An exposed β-strand edge poses an awkward chemical problem. Its backbone offers hydrogen bonds that demand precise alignment, while the side chains around it mix grease with charge, and a binder has to accommodate both at once. The site on SecB, a bacterial chaperone for protein export, had just such an edge, with helices and loops close by.

The SecB target sequence: MQMRREGERMGNYNSILNLQKLVFDRIEFDRKGFKNTQELKFELQVQIGLNEDDTYKVTLVLKGTKQDEYNIDISLSGFFRVEGQVEDKTVQDLIKKNAVAILMPYLRSELTLLTAQPDTDSVVLPPFNINKMFGN

The starting 70-residue minibinder: HVSRAERRARLQRLKATAPGADAELTEDADGDPVLTYPLIFVVKDDPATGRQYLTYLPPGKPPEVIEWLQ

Co-folded model of the target and the binder:
């Protein structure tokens, strides 16, 4: 009896979403005043484009506001291809969830660096549970 | 190569599953489709424990704790 590899048809989904390049489009920190105890608010905007060569551009725009202390504006773009024969539903999940999850650590690292200044309370965002953010 | 019509169709399907009611399918300056959706979250202090947490503010729902930061 010959053993046959299980899952040869299924492929490795972790290797089919390929980040081709990543750029910070904008990194801004604008100090307004000295350290305070005001609430820090963030807005994350996700932008998804698809160009004619079947490359997805996924952009994370993080805007942070701490009233009377500082403003932050970071834009990070990743360029992704989905390789192989992949169902459309799977491509959608990879782009809206996995691509965003791949970019978040870079965004988190830059925010940590910007807030690690003297006389500023540092902010370290945890790994987001992207499924909870999509209401799962 | 992927036509503009097919690119719009793919992004329209993504929009149908995007979180919240604020997802928009628009066009950039070249007429190419772009799907945009916001996520709003805040860092707060839990008054009972002093722990910081991240909360997501979904439209039309009460805030939920996403993650404890410390």
């Amino acid at each position: 009896m010959q053993m046959r590899r299980e899952g040869e048809r299924m492929g490795n989904y972790n290797s089919i979403l390929n980040l081709q390049k990543l750029v910070f489009d904008r990194i801004e920190f604008d100090r307004k005043g000295f350290k305070n105890t005001q609430e820090l608010k963030f807005e994350l905007q996700v932008q998804i484009g698809l160009n004619e060569d079947d490359t997805y551009k996924v952009t994370l725009v993080l805007k942070g506001t701490k009233q009377d202390e500082y403003n932050i504006d970071i834009s990070l773009s990743g360029f992704f291809r989905v390789e192989g024969q992949v169902e459309d539903k799977t491509v959608q999940d990879l782009i809206k969830k996995n691509a965003v999850a791949i970019l978040m650590p870079y965004l988190r690292s830059e925010l940590t660096l910007l807030t690690a200044q003297p006389d500023t309370d540092s902010v370290v965002l945890p790994p987001f549970n992207i499924n909870k953010m999509f209401g799962n | 190569h992927v036509s503009r019509a097919e690119r719009r169709a793919r992004l329209q399907r993504l929009k149908a599953t995007a979180p919240g009611a604020d997802a928009e399918l628009t066009e950039d300056a070249d007429g190419d489709p772009v799907l945009t959706y916001p996520l709003i979250f805040v860092v707060k202090d839990d008054p009972a424990t002093g722990r910081q947490y991240l909360t997501y503010l979904p439209p039309g729902k009460p805030p939920e704790v996403i993650e404890w930061l410390q």

In the starting model, the binder's second strand, from L35 to V43, paired with the target's strand from L40 to I48. The binder's helix lay against target L50, D88, Q92 and K96, while its third and fourth strands reached target P126 and F128. All structures and binding effects here were computed, and however reasonable they look, none was measured. Each variant was compared with its parent, the best design up to that point.

The first variant combined R7V and L14D in the binder's helix, and predicted affinity stayed about the same. V7 still touched target L50 but lacked the arginine's hydrogen bond to that backbone and its reach to N51 and E52. D14 kept target Q92 and lost K96. New packing by binder Y37 against target I48 and K96 may have compensated. The starting design remained the parent.

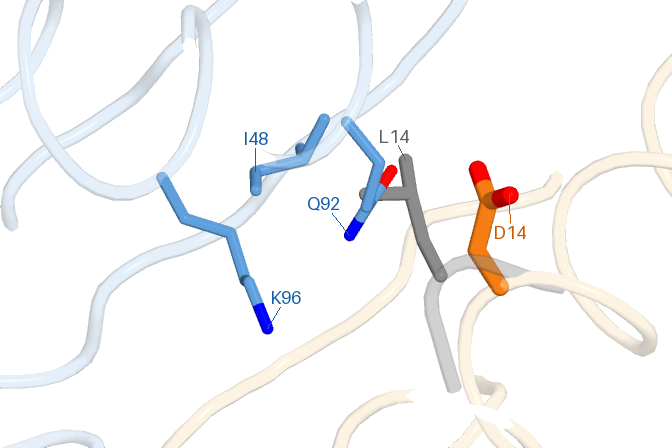
L14D near target I48, Q92 and K96, with the old side chain in gray, the new one in orange and target residues in blue. Dashes in these pictures mark polar contacts in a single prediction; only those that persist from model to model count as bonds in the text.

With I40R, in the binder's second strand, the modelled interaction got stronger. Isoleucine had only grazed target F42 and E43, whereas arginine lay against E43 and formed a salt bridge with it. A positive charge suits that acidic neighbor, although the gain could also have come from removing a poorly placed isoleucine. I40R was carried forward.

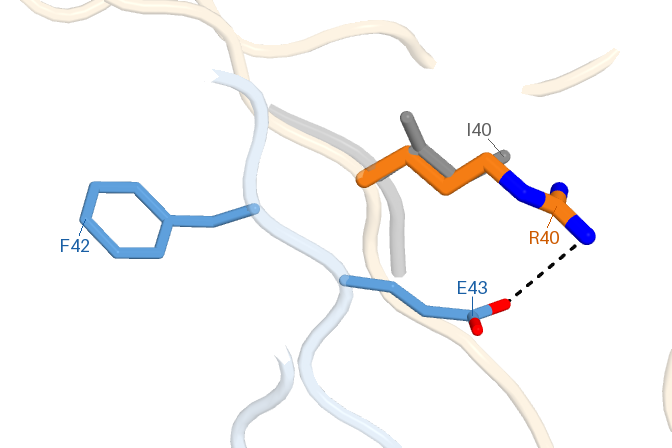
I40R beside target F42 and E43.

A variant carrying L11A in the helix and V43I in the second strand was predicted to bind far more weakly. Alanine was too short to keep the leucine's contact with target I48, and nearby, binder V2 and R7 lost hydrogen bonds to the target backbone. I43 preserved its backbone pairing with target L40 and added packing there. That pattern made the helix edit the likelier cause, though neither was tested alone.

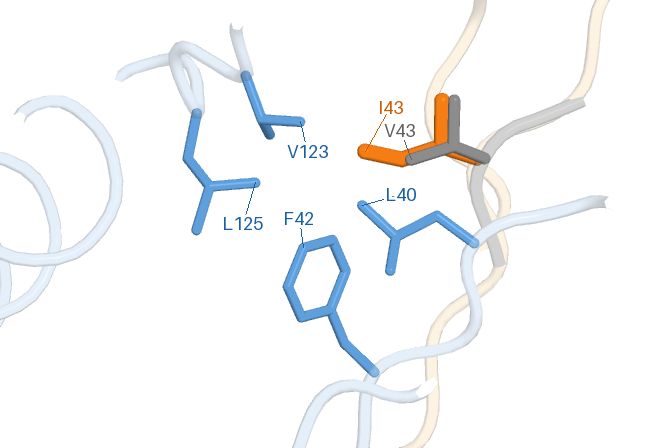
V43I with target L40, F42, V123 and L125.

Pairing L35P in the second strand with E67L in the fourth was computed to be highly unfavorable. In the parent, L35 made a backbone hydrogen bond with target I48, and E67 rested on target P126. The variant could not be placed reliably on the target, so its contacts were unknown. Proline lacks an amide hydrogen and distorts strands, which offered a plausible explanation without clearing E67L.

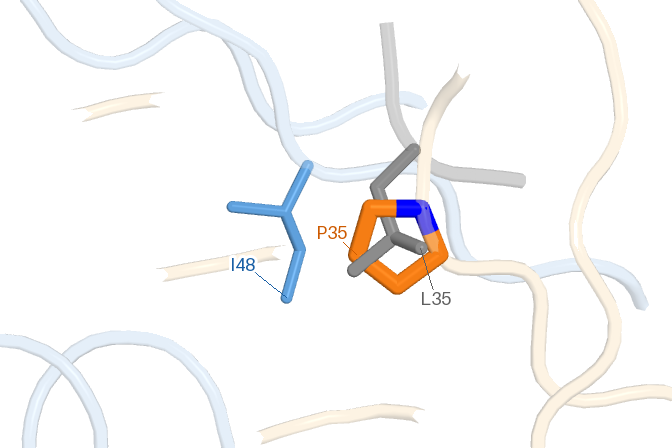
L35P next to target I48.

Y37V and I66V, in the second and fourth strands, left the modelled interaction essentially unchanged. V37 lost the tyrosine's packing against target V46 but kept both the backbone hydrogen bond to it and the contact with target F134. V66 stayed on target F128 and also met M133. Smaller hydrophobic side chains seemed adequate here, but neither edit was kept.

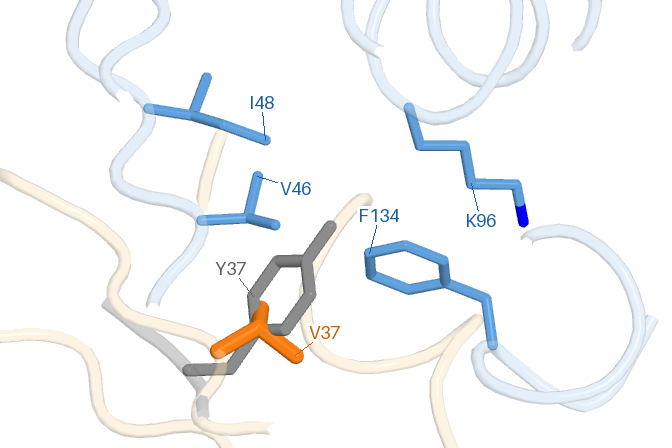
Y37V among target V46, I48, K96 and F134.

The helix edit R13K made little difference to predicted affinity. Lysine formed a salt bridge with target D88 just as arginine had, suggesting that either positive side chain could serve beside this acid. The parent still carried only I40R.

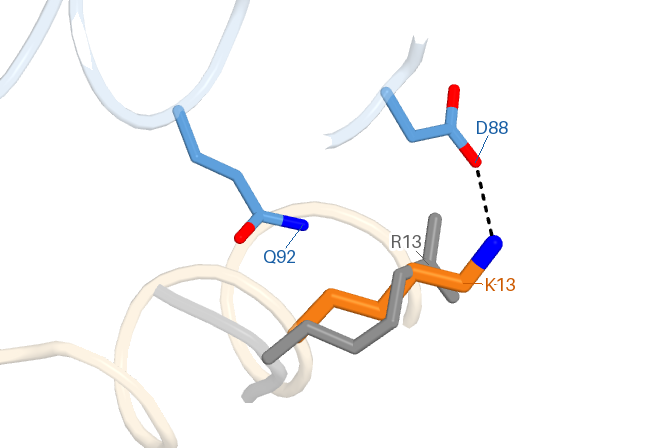
R13K near target D88 and Q92.

Predicted affinity decreased with V42R, in the second strand. Valine had rested against target E39 and K41, a pair of opposite charges. Arginine gained a salt bridge with E39 but also brought its positive charge close to K41, and that repulsion may have outweighed the attraction. Farther away, binder L14 and T17 lost contacts with target K96.

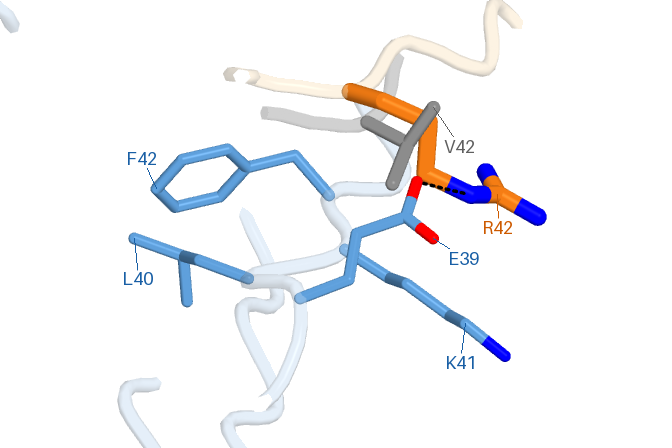
V42R alongside target E39, L40, K41 and F42.

Together, R40F in the second strand and L69V in the fourth were computed to be roughly neutral. Phenylalanine gave up the salt bridge with target E43 and hardly reached the target, while V69 lost steady contact with target P126. The contacts did not explain why these losses cost so little, unless a new hydrogen bond from binder Y37 to the backbone of target K96 offset them. The salt bridge thus looked dispensable, though the parent kept R40.

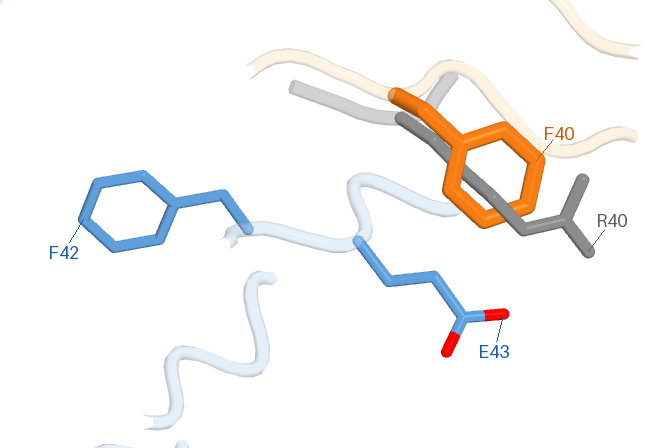
R40F beside target F42 and E43.

The combination of L35F in the second strand and Y56H in the third was expected to reduce affinity. F35 retained the backbone hydrogen bond with target I48 and added packing against it, and H56 settled onto target M133, which tyrosine had only brushed. These added contacts gave no obvious reason for the decline, and the pair could not show which edit was responsible.

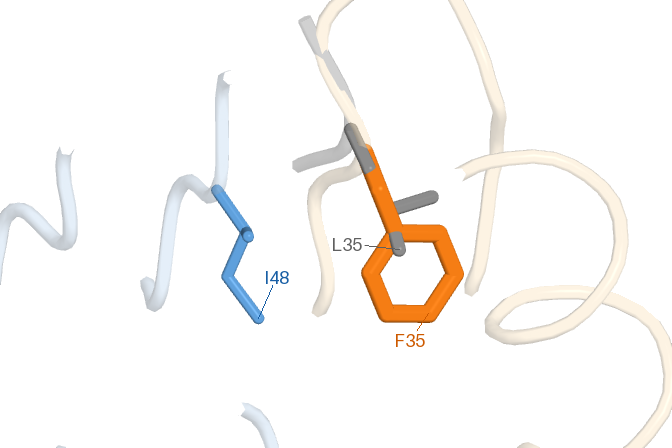
L35F, from the variant that also carried Y56H, next to target I48.

L35F on its own was also predicted to bind more weakly, so this edit was enough to do harm without Y56H. The ring again lay against target I48 with the backbone pairing intact, while at the strand's other end binder K44 lost its salt bridge with target E39. Perhaps a rigid ring fitted this spot less comfortably than leucine, despite touching more of the target.

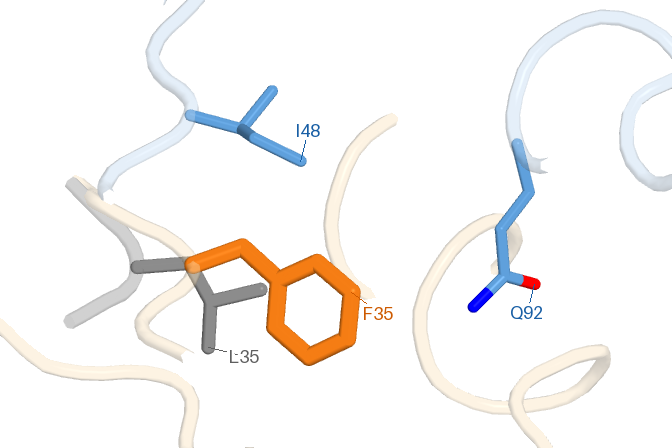
L35F with target I48 and Q92.

With Y37L and V42L, both in the second strand, predicted affinity held about level. L37 behaved much as valine had there, keeping the backbone bond to target V46 and the contact with F134. L42 touched target K41 but no longer E39. Unlike arginine, it put no charge near K41, which may explain why it was tolerated. Neither edit was adopted.

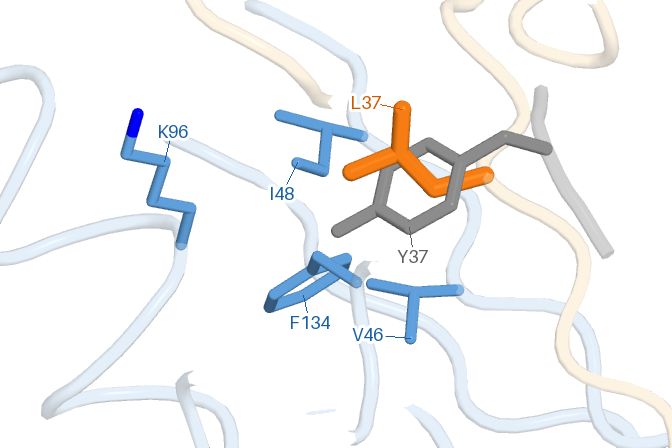
Y37L among target V46, I48, K96 and F134.

The modelled interaction got weaker with L39D, in the middle of the second strand. Leucine had both packed against target L44 and hydrogen-bonded to its backbone. Aspartate did neither, and the binder shifted, with its P19 leaving target F134. A carboxylate is costly to strip of water, and it probably could not settle into this hydrophobic stretch.

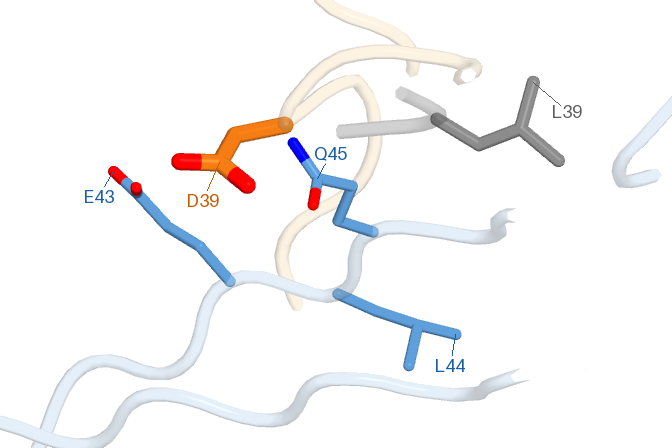
L39D near target E43, L44 and Q45, with the old binder overlaid on the new pose.

A18F, in the loop after the helix, and E67A, in the fourth strand, were together expected to enhance affinity greatly. A18 had made no lasting contact, but phenylalanine reached target K96 and F134, where a ring could lie against the lysine's hydrocarbon stem and another aromatic group. A67 touched target P126 as glutamate had. The new packing was an appealing explanation, but removing the glutamate may also have mattered. Both edits joined I40R in the parent.

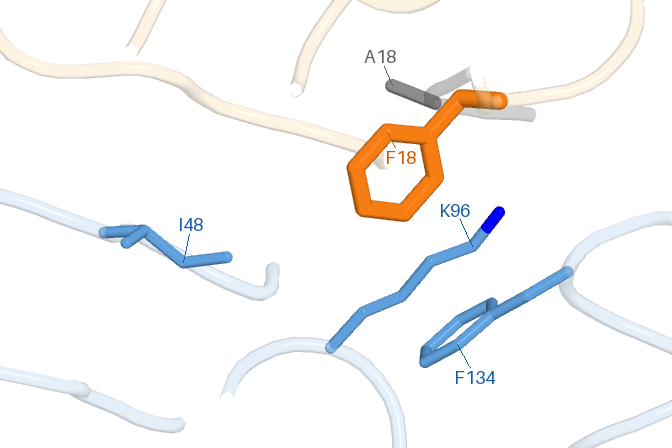
A18F with target I48, K96 and F134.

E64I, in the fourth strand, sharply decreased predicted affinity. The glutamate had formed a salt bridge with target K132, and isoleucine found no stable partner in its place. This position appeared to need the charge complementarity that a hydrocarbon side chain could not supply, and E64 stayed.

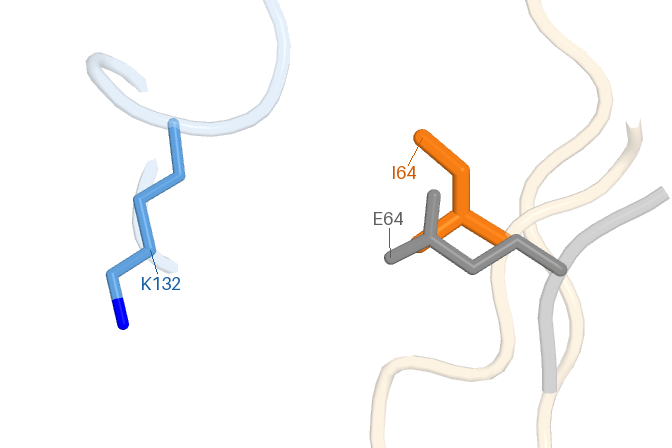
E64I near target K132.

A variant with A21L in the loop and Y37V in the second strand was predicted to bind more tightly. Leucine reached target F134, where alanine had made no steady contact. V37 kept its backbone bond to target V46 but let go of F134, as did binder P19. Because Y37V had been part of a neutral pair earlier, A21L seemed the likelier contributor, though the two may have worked together to repack around F134. Both were carried forward.

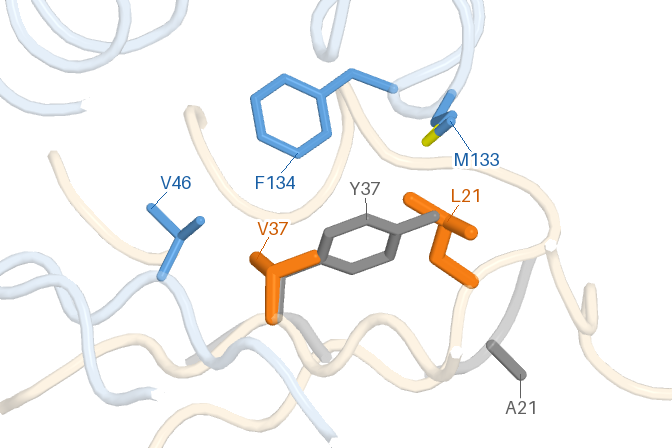
Y37V and A21L with target V46, M133 and F134.

Q52R, in the third strand, had no appreciable effect on the modelled interaction. Glutamine had skimmed target D121 and S122, and arginine formed a hydrogen bond to the S122 backbone. A bond to a loop like this may do little more than replace one to water. The edit was not retained.

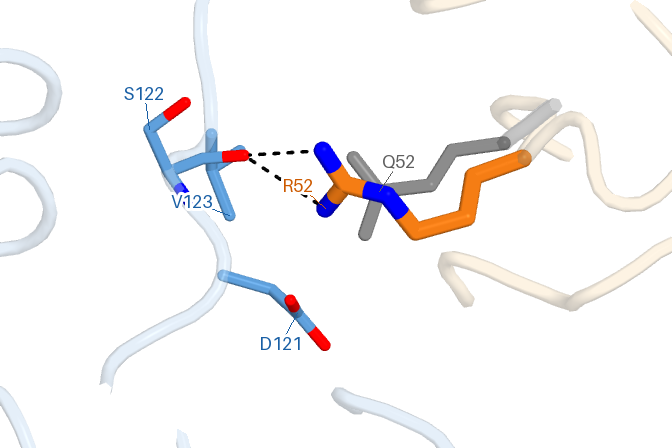
Q52R beside target D121, S122 and V123.

Combining L35V in the second strand with Y56Q in the third made the modelled interaction much weaker. V35 preserved the backbone bond to target I48, while Q56 exchanged the tyrosine's packing on target M133 for a hydrogen bond to its backbone. Binder L39 also moved off target I130 and onto L44. Lost hydrophobic cover, a poorer fit of valine at position 35, or both could have been responsible.

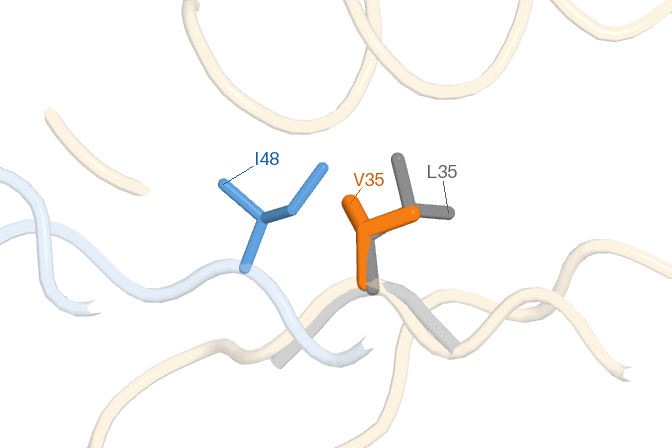
L35V next to target I48.

The best design overall therefore carried A18F, A21L, Y37V, I40R and E67A, and it was predicted to bind far more tightly than the start.

Its sequence: HVSRAERRARLQRLKATFPGLDAELTEDADGDPVLTVPLRFVVKDDPATGRQYLTYLPPGKPPEVIAWLQ

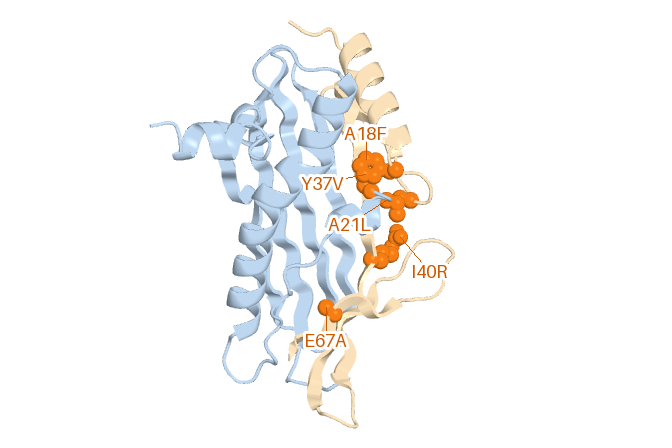
The whole final complex, with the target in pale blue, the binder in pale orange and side chains that differ from the start as orange spheres.

Taken together, the predictions favored a binder built on an unbroken strand pairing, with binder positions 35, 37, 39, 41 and 43 hydrogen-bonded to target I48, V46, L44, F42 and L40. Leucine was the best residue tried at 35 and 39, whereas 37 accepted tyrosine, leucine or valine. Around that strand, the favored designs covered the target's hydrophobic side chains, with binder F18 and L21 on target F134, binder L11 on target I48 and binder Y56 on target M133, although the evidence for each came from paired edits.

Charge preferences were local. The predictions favored glutamate at binder 64, near target K132, and accepted either arginine or lysine at binder 13, opposite target D88. They preferred arginine to isoleucine at binder 40, without clearly requiring its salt bridge. On the binder, they argued against phenylalanine at 35, aspartate at 39, arginine at 42 and isoleucine at 64 and, less directly, against proline or valine at 35 and against trimming the hydrophobic side chains at 11 and 56.